A leucine flanked by aspartates sits at the centre of this binding site, placing a greasy side chain right beside negative charge. It belongs to a carrier domain-containing protein from Streptosporangiaceae, and the binder is a nanobody.

Target sequence: MGSVTTLTDQVREIWEEVLGISPIDDNDDIFDLGGHSLTITQIIARMRKRLDIEVSLDDFFDNPTIAGIVESLGDD

Starting nanobody: DVQLVESGGGLVQPGGSLRLSCAASGRTSSLEVMGWFRQAPGKEREFIGAIFLDDGRPYYALSEYGRFTISRDNSKNTLYLQMNSLRPEDTAVYYCAASLPRPIFSVGYYNYWGQGTLVTVSS

In silico complex, binder last:
């Protein structure tokens, strides 16, 4: 936006907002950070709204890190 | 079977700094997380930050990022909270907490608590 922001950076910002903590490493497992079905649903909704990206709960169980989710999308 | 003892609290002027310590003793080998919380008069206990004991990376509540730093002694039984640029709003009882597993930011997941150390920020 004002600076070059990667998809990874945008996803990290969403995770930090929903979980209320920082800094989150791209390889941190969301369940180690206190993620559960409600918080993951909130992340999914924000990714759809802000990034126009569809991710399911199953995608999070299969790819429980920022790096994993971004990689599964064919990232930038 | 785990005891946590905070120290380092006291009266400090606005803009000042203070370092709190938390000594852990007893059956500490199974602990995976240690963290800091605080409770101001009339408010609920709030998360400040925590650290995974295996890799030492700290995590902070977004509201506290930038002024507070969590670190560990190389001996790994002591957790520190360095507080800088203190404000009257930081006046609270500060608690050390420890947990067997995750998650790191929820009060309900911490199994062990210290007695608290009072920090008063006043001119």
């Amino acid at each position: 936006m004002g600076s070059v922001t990667t998809l990874t950076d945008q996803v990290r910002e969403i995770w930090e907002e929903v979980l209320g903590i920082s800094p989150i490493d791209d390889n941190d497992d969301i369940f180690d950070l206190g993620g559960h079905s409600l918080t993951i649903t909130q992340i999914i909704a924000r990714m759809r709204k802000r990034l126009d990206i569809e991710v399911s709960l199953d995608d999070f169980f299969d790819n429980p890190t920022i790096a994993g989710i971004v990689e599964s999308l064919g990232d930038d | 079977d785990v005891q946590l003892v905070e120290s380092g609290g006291g009266l400090v002027q606005p803009g000042g700094s203070l370092r709190l310590s938390c000594a852990a003793s007893g059956r500490t080998s199974s602990l995976e997380v240690m963290g800091w919380f605080r409770q101001a008069p009339g408010k609920e206990r709030e998360f400040i930050g925590a650290i995974f004991l295996d890799d030492g990376r700290p995590y902070y509540a977004l509201s506290e990022y930038g002024r507070f730093t969590i670190s560990r002694d190389n001996s790994k039984n002591t957790l520190y909270l360095q507080m800088n640029s203190l404000r009257p709003e930081d006046t609270a009882v500060y608690y050390c907490a420890a947990s067997l597993p995750r998650p790191i930011f929820s009060v309900g997941y911490y199994n062990y608590w210290g007695q608290g150390t009072l920090v008063t920020v006043s001119s």

All structures and binding effects here are computed, not measured. Numbering runs sequentially along each chain and follows no antibody scheme.

At the start, the nanobody's CDR2 loop faces the target's Pro23, Asp25 and Asp28 and reaches the central Leu33. CDR3 covers target Ile21 and the stretch from Asp32 to Gly34, while framework residues Tyr60 and Leu62 form backbone hydrogen bonds with target Ser22 and Gly20. Each nanobody mutant is built on, and compared with, the parent sequence, meaning the best design so far.

## Mutant 1: R57T+Y59L+R102D

Binder Arg57 and Arg102 form salt bridges with target Asp28 and Asp32, and binder Tyr59 hydrogen-bonds to Asp28. What happens when all three change?

Prediction: The mutant is predicted to bind worse and cannot be placed reliably. Losing positive charge beside aspartates is a plausible cause, though no single substitution can be blamed.

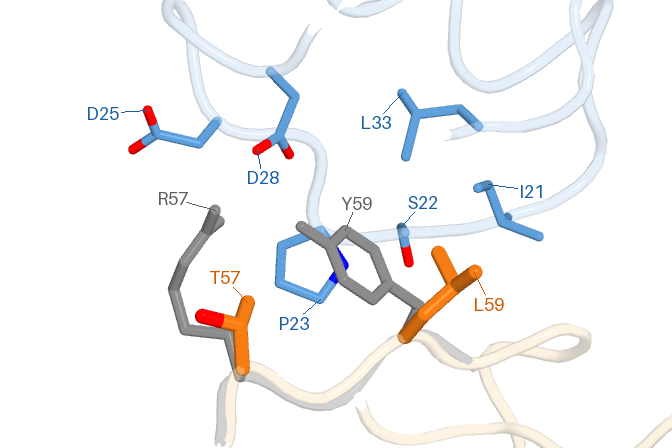
Y59L and R57T overlaid on the parent's pose near target Asp25, Asp28 and Leu33, with old side chains gray, new ones orange and target residues blue. These views use one predicted model apiece and draw its polar contacts as dashes; the text counts only contacts that most of the models share.

## Mutant 2: R102V+P103S

In CDR3, Arg102 pairs with target Asp32, and Pro103 rests on target Leu33 and Gly34. How do valine and serine compare?

Prediction: Together they are expected to hurt. No dependable pose emerges, so lost charge and a looser loop both remain possible explanations.

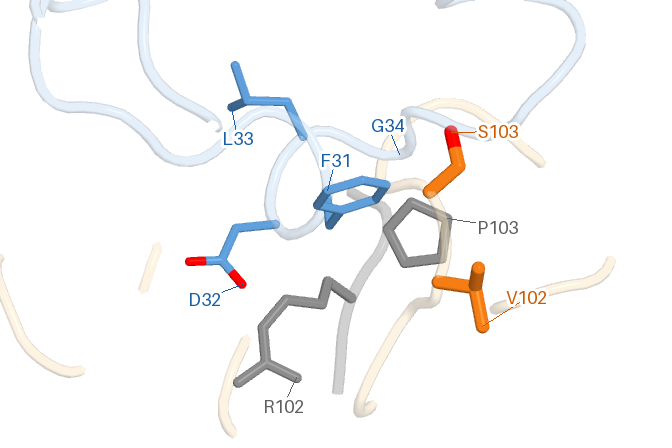
P103S and R102V overlaid on the parent's pose beside target Asp32, Leu33 and Gly34.

## Mutant 3: R57E

Binder Arg57 lies against target Asp25 and pairs with Asp28. What does reversing its charge do?

Prediction: Binding is predicted to be worse. The pose is uncertain, but a glutamate here would probably be repelled by both aspartates.

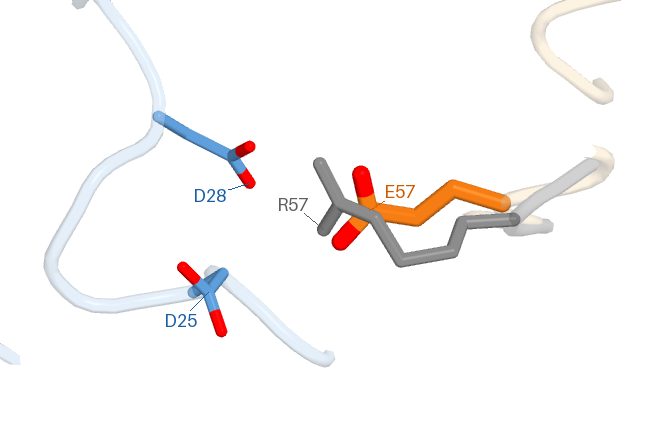
R57E overlaid on the parent's pose, with target Asp25 and Asp28.

## Mutant 4: Y59F

Binder Tyr59 touches target Pro23 and Leu33 and hydrogen-bonds to Asp28. What if the ring stays and the hydroxyl goes?

Prediction: This is expected to hurt, and the nanobody's placement becomes unclear. Since only the hydroxyl differs, its bond to Asp28 probably matters.

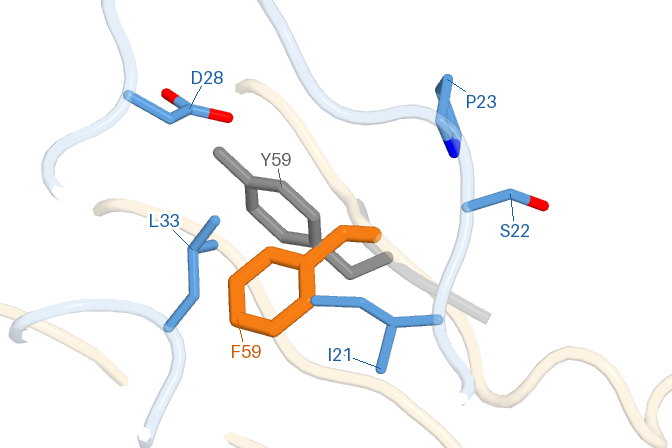
Y59F with target Pro23, Asp28 and Leu33.

## Mutant 5: F52R+F105I

Binder Phe52 only grazes target Asp32, while binder Phe105 sits against target Ile21, Leu33 and Gly34. What comes of replacing both rings?

Prediction: The mutant is predicted to bind better and becomes the parent sequence. Arg52 forms a salt bridge with target Asp28, Ile105 keeps the ring's packing partners, and binder Ile104 gains a backbone hydrogen bond to Asp32. The added charge may suit the acidic surface, and the smaller side chain may let CDR3 settle closer, but their contributions cannot be separated.

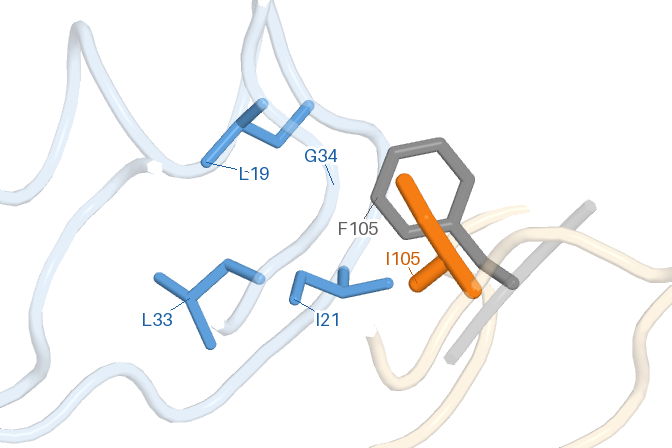
F105I with target Leu19, Ile21, Leu33 and Gly34.

## Mutant 6: P103R

Binder Pro103 now lies against target Asp32 and Gly34. How does an arginine fare here?

Prediction: Predicted binding is about the same, so the parent sequence stays. Arg103 merely brushes target Phe31 and Asp32, and binder Ile105 loses its contact with Gly34. Being near an aspartate does not guarantee a salt bridge.

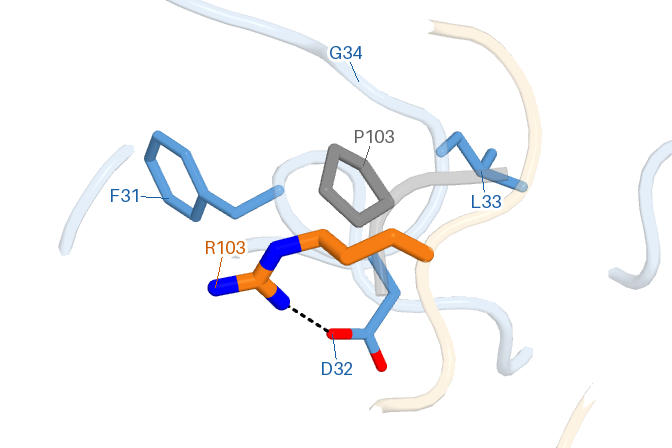
P103R with target Phe31, Asp32 and Gly34.

## Mutant 7: Y59T

Binder Tyr59 still hydrogen-bonds to target Asp28 and leans on Leu33. What about threonine, a hydroxyl without the ring?

Prediction: Threonine is expected to hurt. It touches target Ile21 and bonds to the backbone of Pro23, giving up Asp28 and Leu33. Taken with Y59F, this suggests that the position needs both the hydroxyl and the ring's reach.

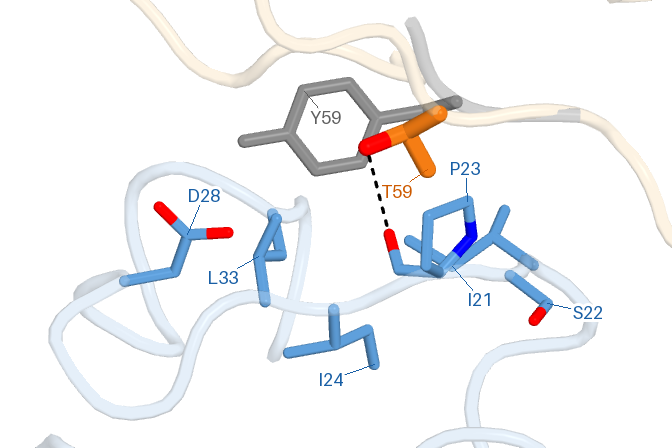
Y59T with target Ile21, Pro23, Asp28 and Leu33.

## Mutant 8: I105N

Binder Ile105 nestles against target Ile21, Leu33 and Gly34. What does a polar residue of similar size do?

Prediction: The asparagine mutant is predicted to bind worse. Asn105 hydrogen-bonds to the backbone of Leu33 but loses the packing, apparently a poor trade on a hydrophobic patch.

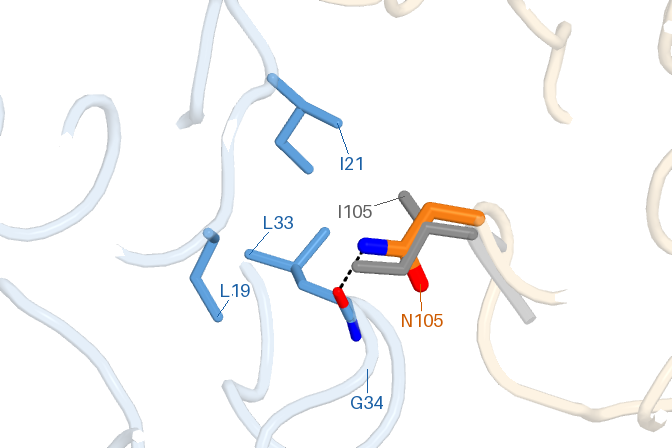
I105N with target Ile21, Leu33 and Gly34.

## Mutant 9: I105Y

And if binder Ile105, on that same patch of target Ile21, Leu33 and Gly34, becomes a larger tyrosine?

Prediction: The substitution is expected to hurt. Tyr105 contacts target Leu19 and Ile21 but leaves Leu33 and Gly34, and a new salt bridge from binder Arg52 to target Asp32 does not compensate. Phenylalanine could reach the original patch, so the hydroxyl may be as awkward as the bulk.

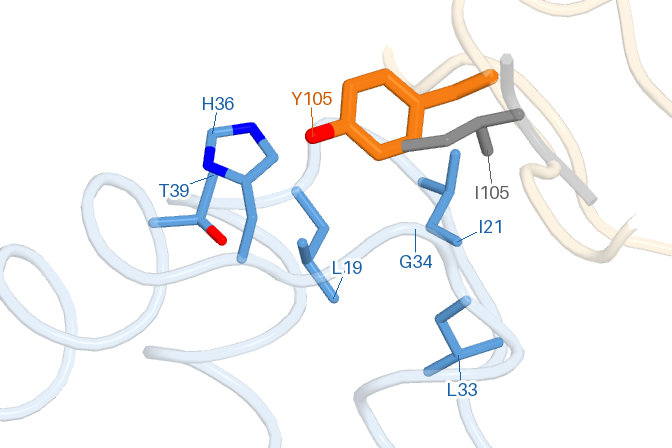
I105Y with target Leu19, Ile21, Leu33 and Gly34.

## Mutant 10: P103N

Binder Pro103 holds a rigid ring against target Asp32 and Gly34. What changes with asparagine?

Prediction: This mutant is predicted to bind far better and is the new parent sequence. Asn103 makes only glancing contact with target Asp32, Leu33 and Gly34, which does not explain so large a gain. Removing proline frees a backbone NH, but arginine did that without benefit, so asparagine's own conformational preferences may suit the loop.

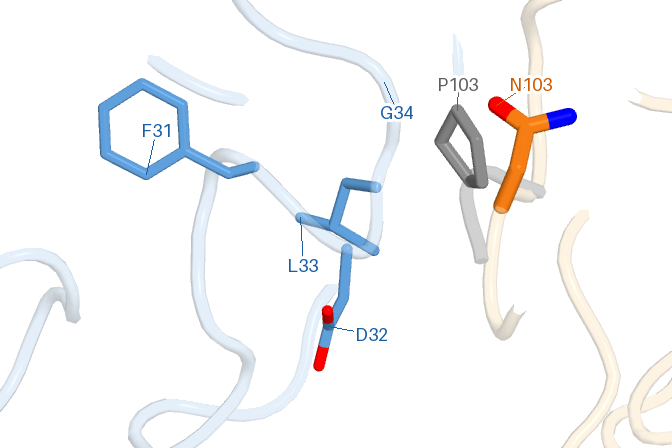
P103N with target Asp32, Leu33 and Gly34.

## Mutant 11: I104L

Binder Ile104 shares a backbone hydrogen bond with target Asp32 and touches Leu33. Does it matter where its side chain branches?

Prediction: Leucine is expected to hurt. It keeps both contacts, but neighbouring Ile105 loses a backbone hydrogen bond that it makes to target Leu33 in the parent. Isoleucine's branch close to the backbone may help hold the loop in shape.

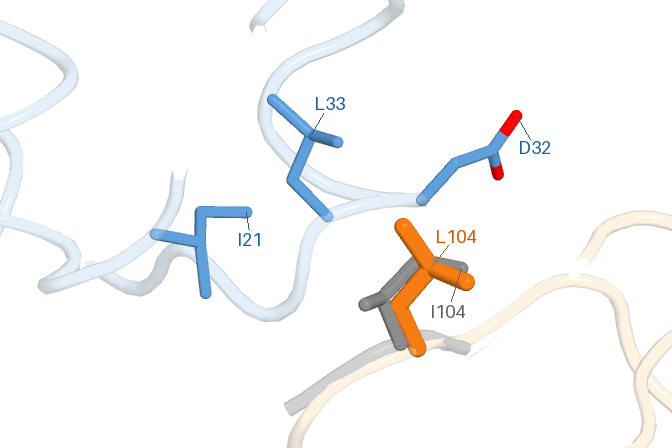
I104L with target Ile21, Asp32 and Leu33.

## Mutant 12: R57A+Y59P

In this parent sequence, Arg57 pairs with target Asp25, while Tyr59 engages target Asp28 and Leu33. What follows from alanine and proline in their places?

Prediction: Far worse binding is predicted, with no trustworthy pose. Neither side chain can replace the polar contacts, and proline may also distort the strand.

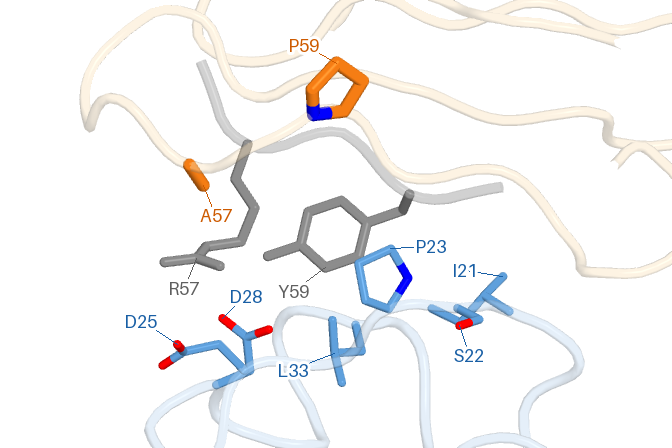
Y59P and R57A overlaid on the parent's pose near target Asp25, Asp28 and Leu33.

## Mutant 13: P58T+N103P

Binder Pro58 skims target Pro23, and binder Asn103 lightly meets target Asp32, Leu33 and Gly34. What if one loop loses a proline and the other regains one?

Prediction: The pair is expected to hurt badly. Thr58 still only skims Pro23, while Pro103 rests on Gly34 and binder Ile105 loses both its Gly34 contact and its backbone bond to Leu33. Given mutant 10, the restored proline is the likelier cause.

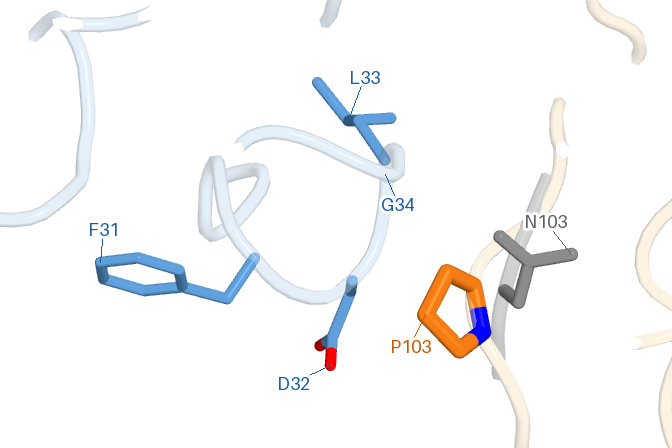
N103P with target Asp32, Leu33 and Gly34.

## Mutant 14: N103L+I104T+S106G

Binder Ile104 holds target Asp32 and Leu33, Asn103 brushes that same stretch, and Ser106 just reaches target Gly34. How does CDR3 respond when all three change?

Prediction: The mutant is predicted to bind far worse. Without a reliable pose the cause is unclear, though replacing two residues that seem to shape the loop, and adding a flexible glycine, could disorganize it.

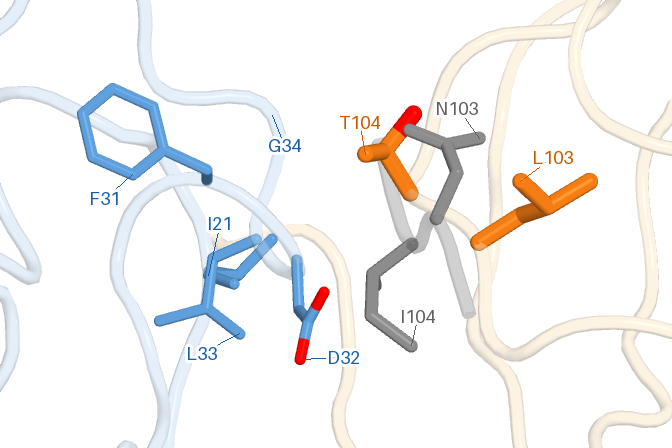
N103L and I104T with target Ile21, Asp32, Leu33 and Gly34.

## Mutant 15: R57L+N103D

Binder Arg57 forms a salt bridge with target Asp25, and binder Asn103 sits lightly against target Asp32. What do leucine and aspartate bring?

Prediction: They are expected to hurt greatly, and the binding geometry is unresolved. Both make the nanobody more negative, which probably works against it on this acidic surface.

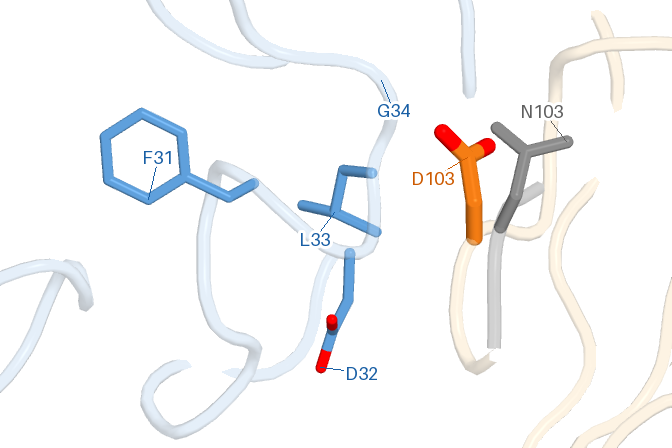
N103D with target Phe31, Asp32, Leu33 and Gly34.

## Mutant 16: P58T+S106N+Y109A

Binder Pro58 and Ser106 graze target Pro23 and Gly34 respectively, and binder Tyr109 has no lasting contact. What is the effect of changing these peripheral positions?

Prediction: The combination is expected to help and is carried forward as the parent sequence. Thr58 and Asn106 make the same faint contacts and Ala109 stays clear, so the interface offers no explanation. An effect on loop shape is possible, but no one substitution can be credited.

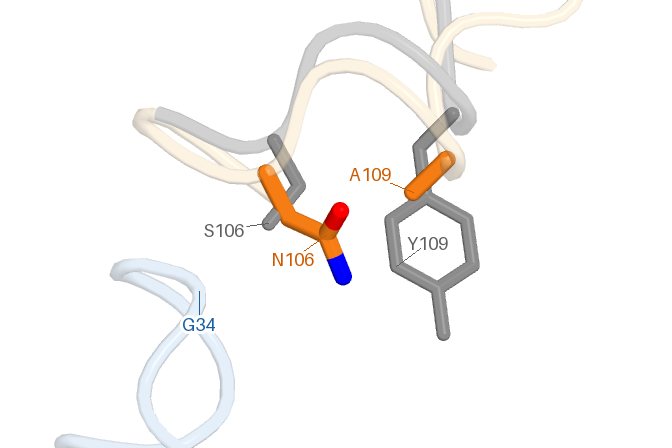
S106N and Y109A with target Gly34.

## Mutant 17: N111D

Binder Asn111 makes no consistent contact with the target. How does a negative charge fare there?

Prediction: Essentially no change is expected, and the parent sequence is kept. Asp111 also stays off the target, probably too distant for much repulsion. Binder Arg57 gains a salt bridge to target Asp28 without evident benefit.

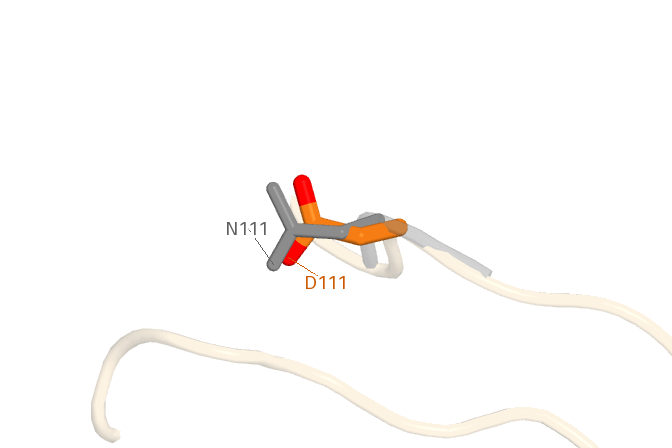
N111D, with no target residue close enough to draw.

## Mutant 18: R102K

Binder Arg102 lies along target Asp32 and forms a salt bridge with it. What happens when lysine carries the charge?

Prediction: The mutant is predicted to bind about as well, and the parent keeps its arginine. Lys102 still touches Asp32 but lacks the salt bridge, suggesting that a long, positive side chain may be enough.

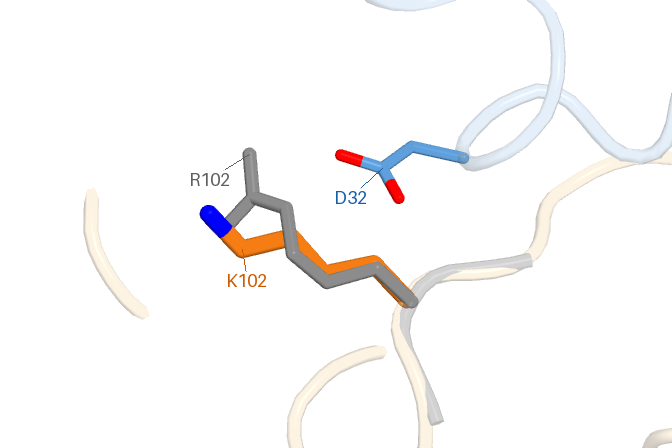
R102K with target Asp32.

## The final design

The best design is mutant 16, which carries F52R+P58T+P103N+F105I+S106N+Y109A and is predicted to bind far better than the starting nanobody.

Final sequence: DVQLVESGGGLVQPGGSLRLSCAASGRTSSLEVMGWFRQAPGKEREFIGAIRLDDGRTYYALSEYGRFTISRDNSKNTLYLQMNSLRPEDTAVYYCAASLPRNIINVGAYNYWGQGTLVTVSS

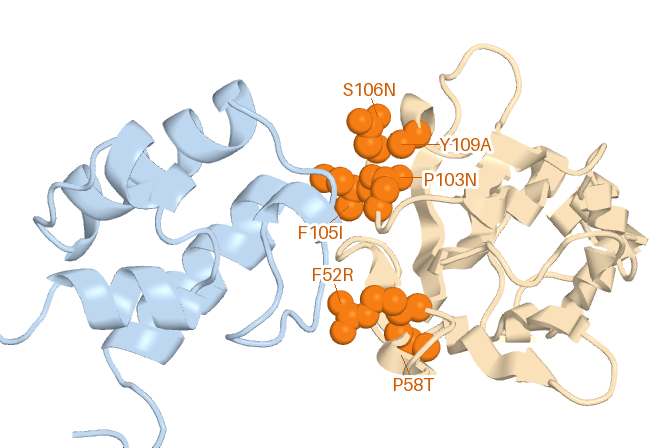
The final complex, with the target pale blue, the binder pale orange and side chains that differ from the start as orange spheres.

## What this target wants

The predictions favor positive charge facing the target's aspartates. In the confidently modelled final interface, binder Arg52 pairs with target Asp28, Arg57 with Asp25, and Arg102 with Asp32, although lysine serves about equally at 102. Binder position 59 prefers tyrosine, whose hydroxyl reaches Asp28 while its ring covers target Ile21, Pro23 and Leu33.

They also favor close backbone pairing. Binder Asn103 and Ile104 bond to the backbone of target Asp32, and Ile105 to that of Leu33, while framework Tyr60 and Leu62 hold target Ser22 and Gly20. Asparagine at 103 and isoleucine at 104 appear to support this arrangement. Position 105 does best with a compact hydrophobic side chain against target Leu19, Ile21 and Gly34.

The changes to avoid, by these predictions, are acidic residues facing the aspartates, loss of the ring or hydroxyl of Tyr59, proline at 103 and polar groups at 105. Even a conservative substitution at 104 deserves caution, because it can keep its own contacts while costing a neighbour a hydrogen bond.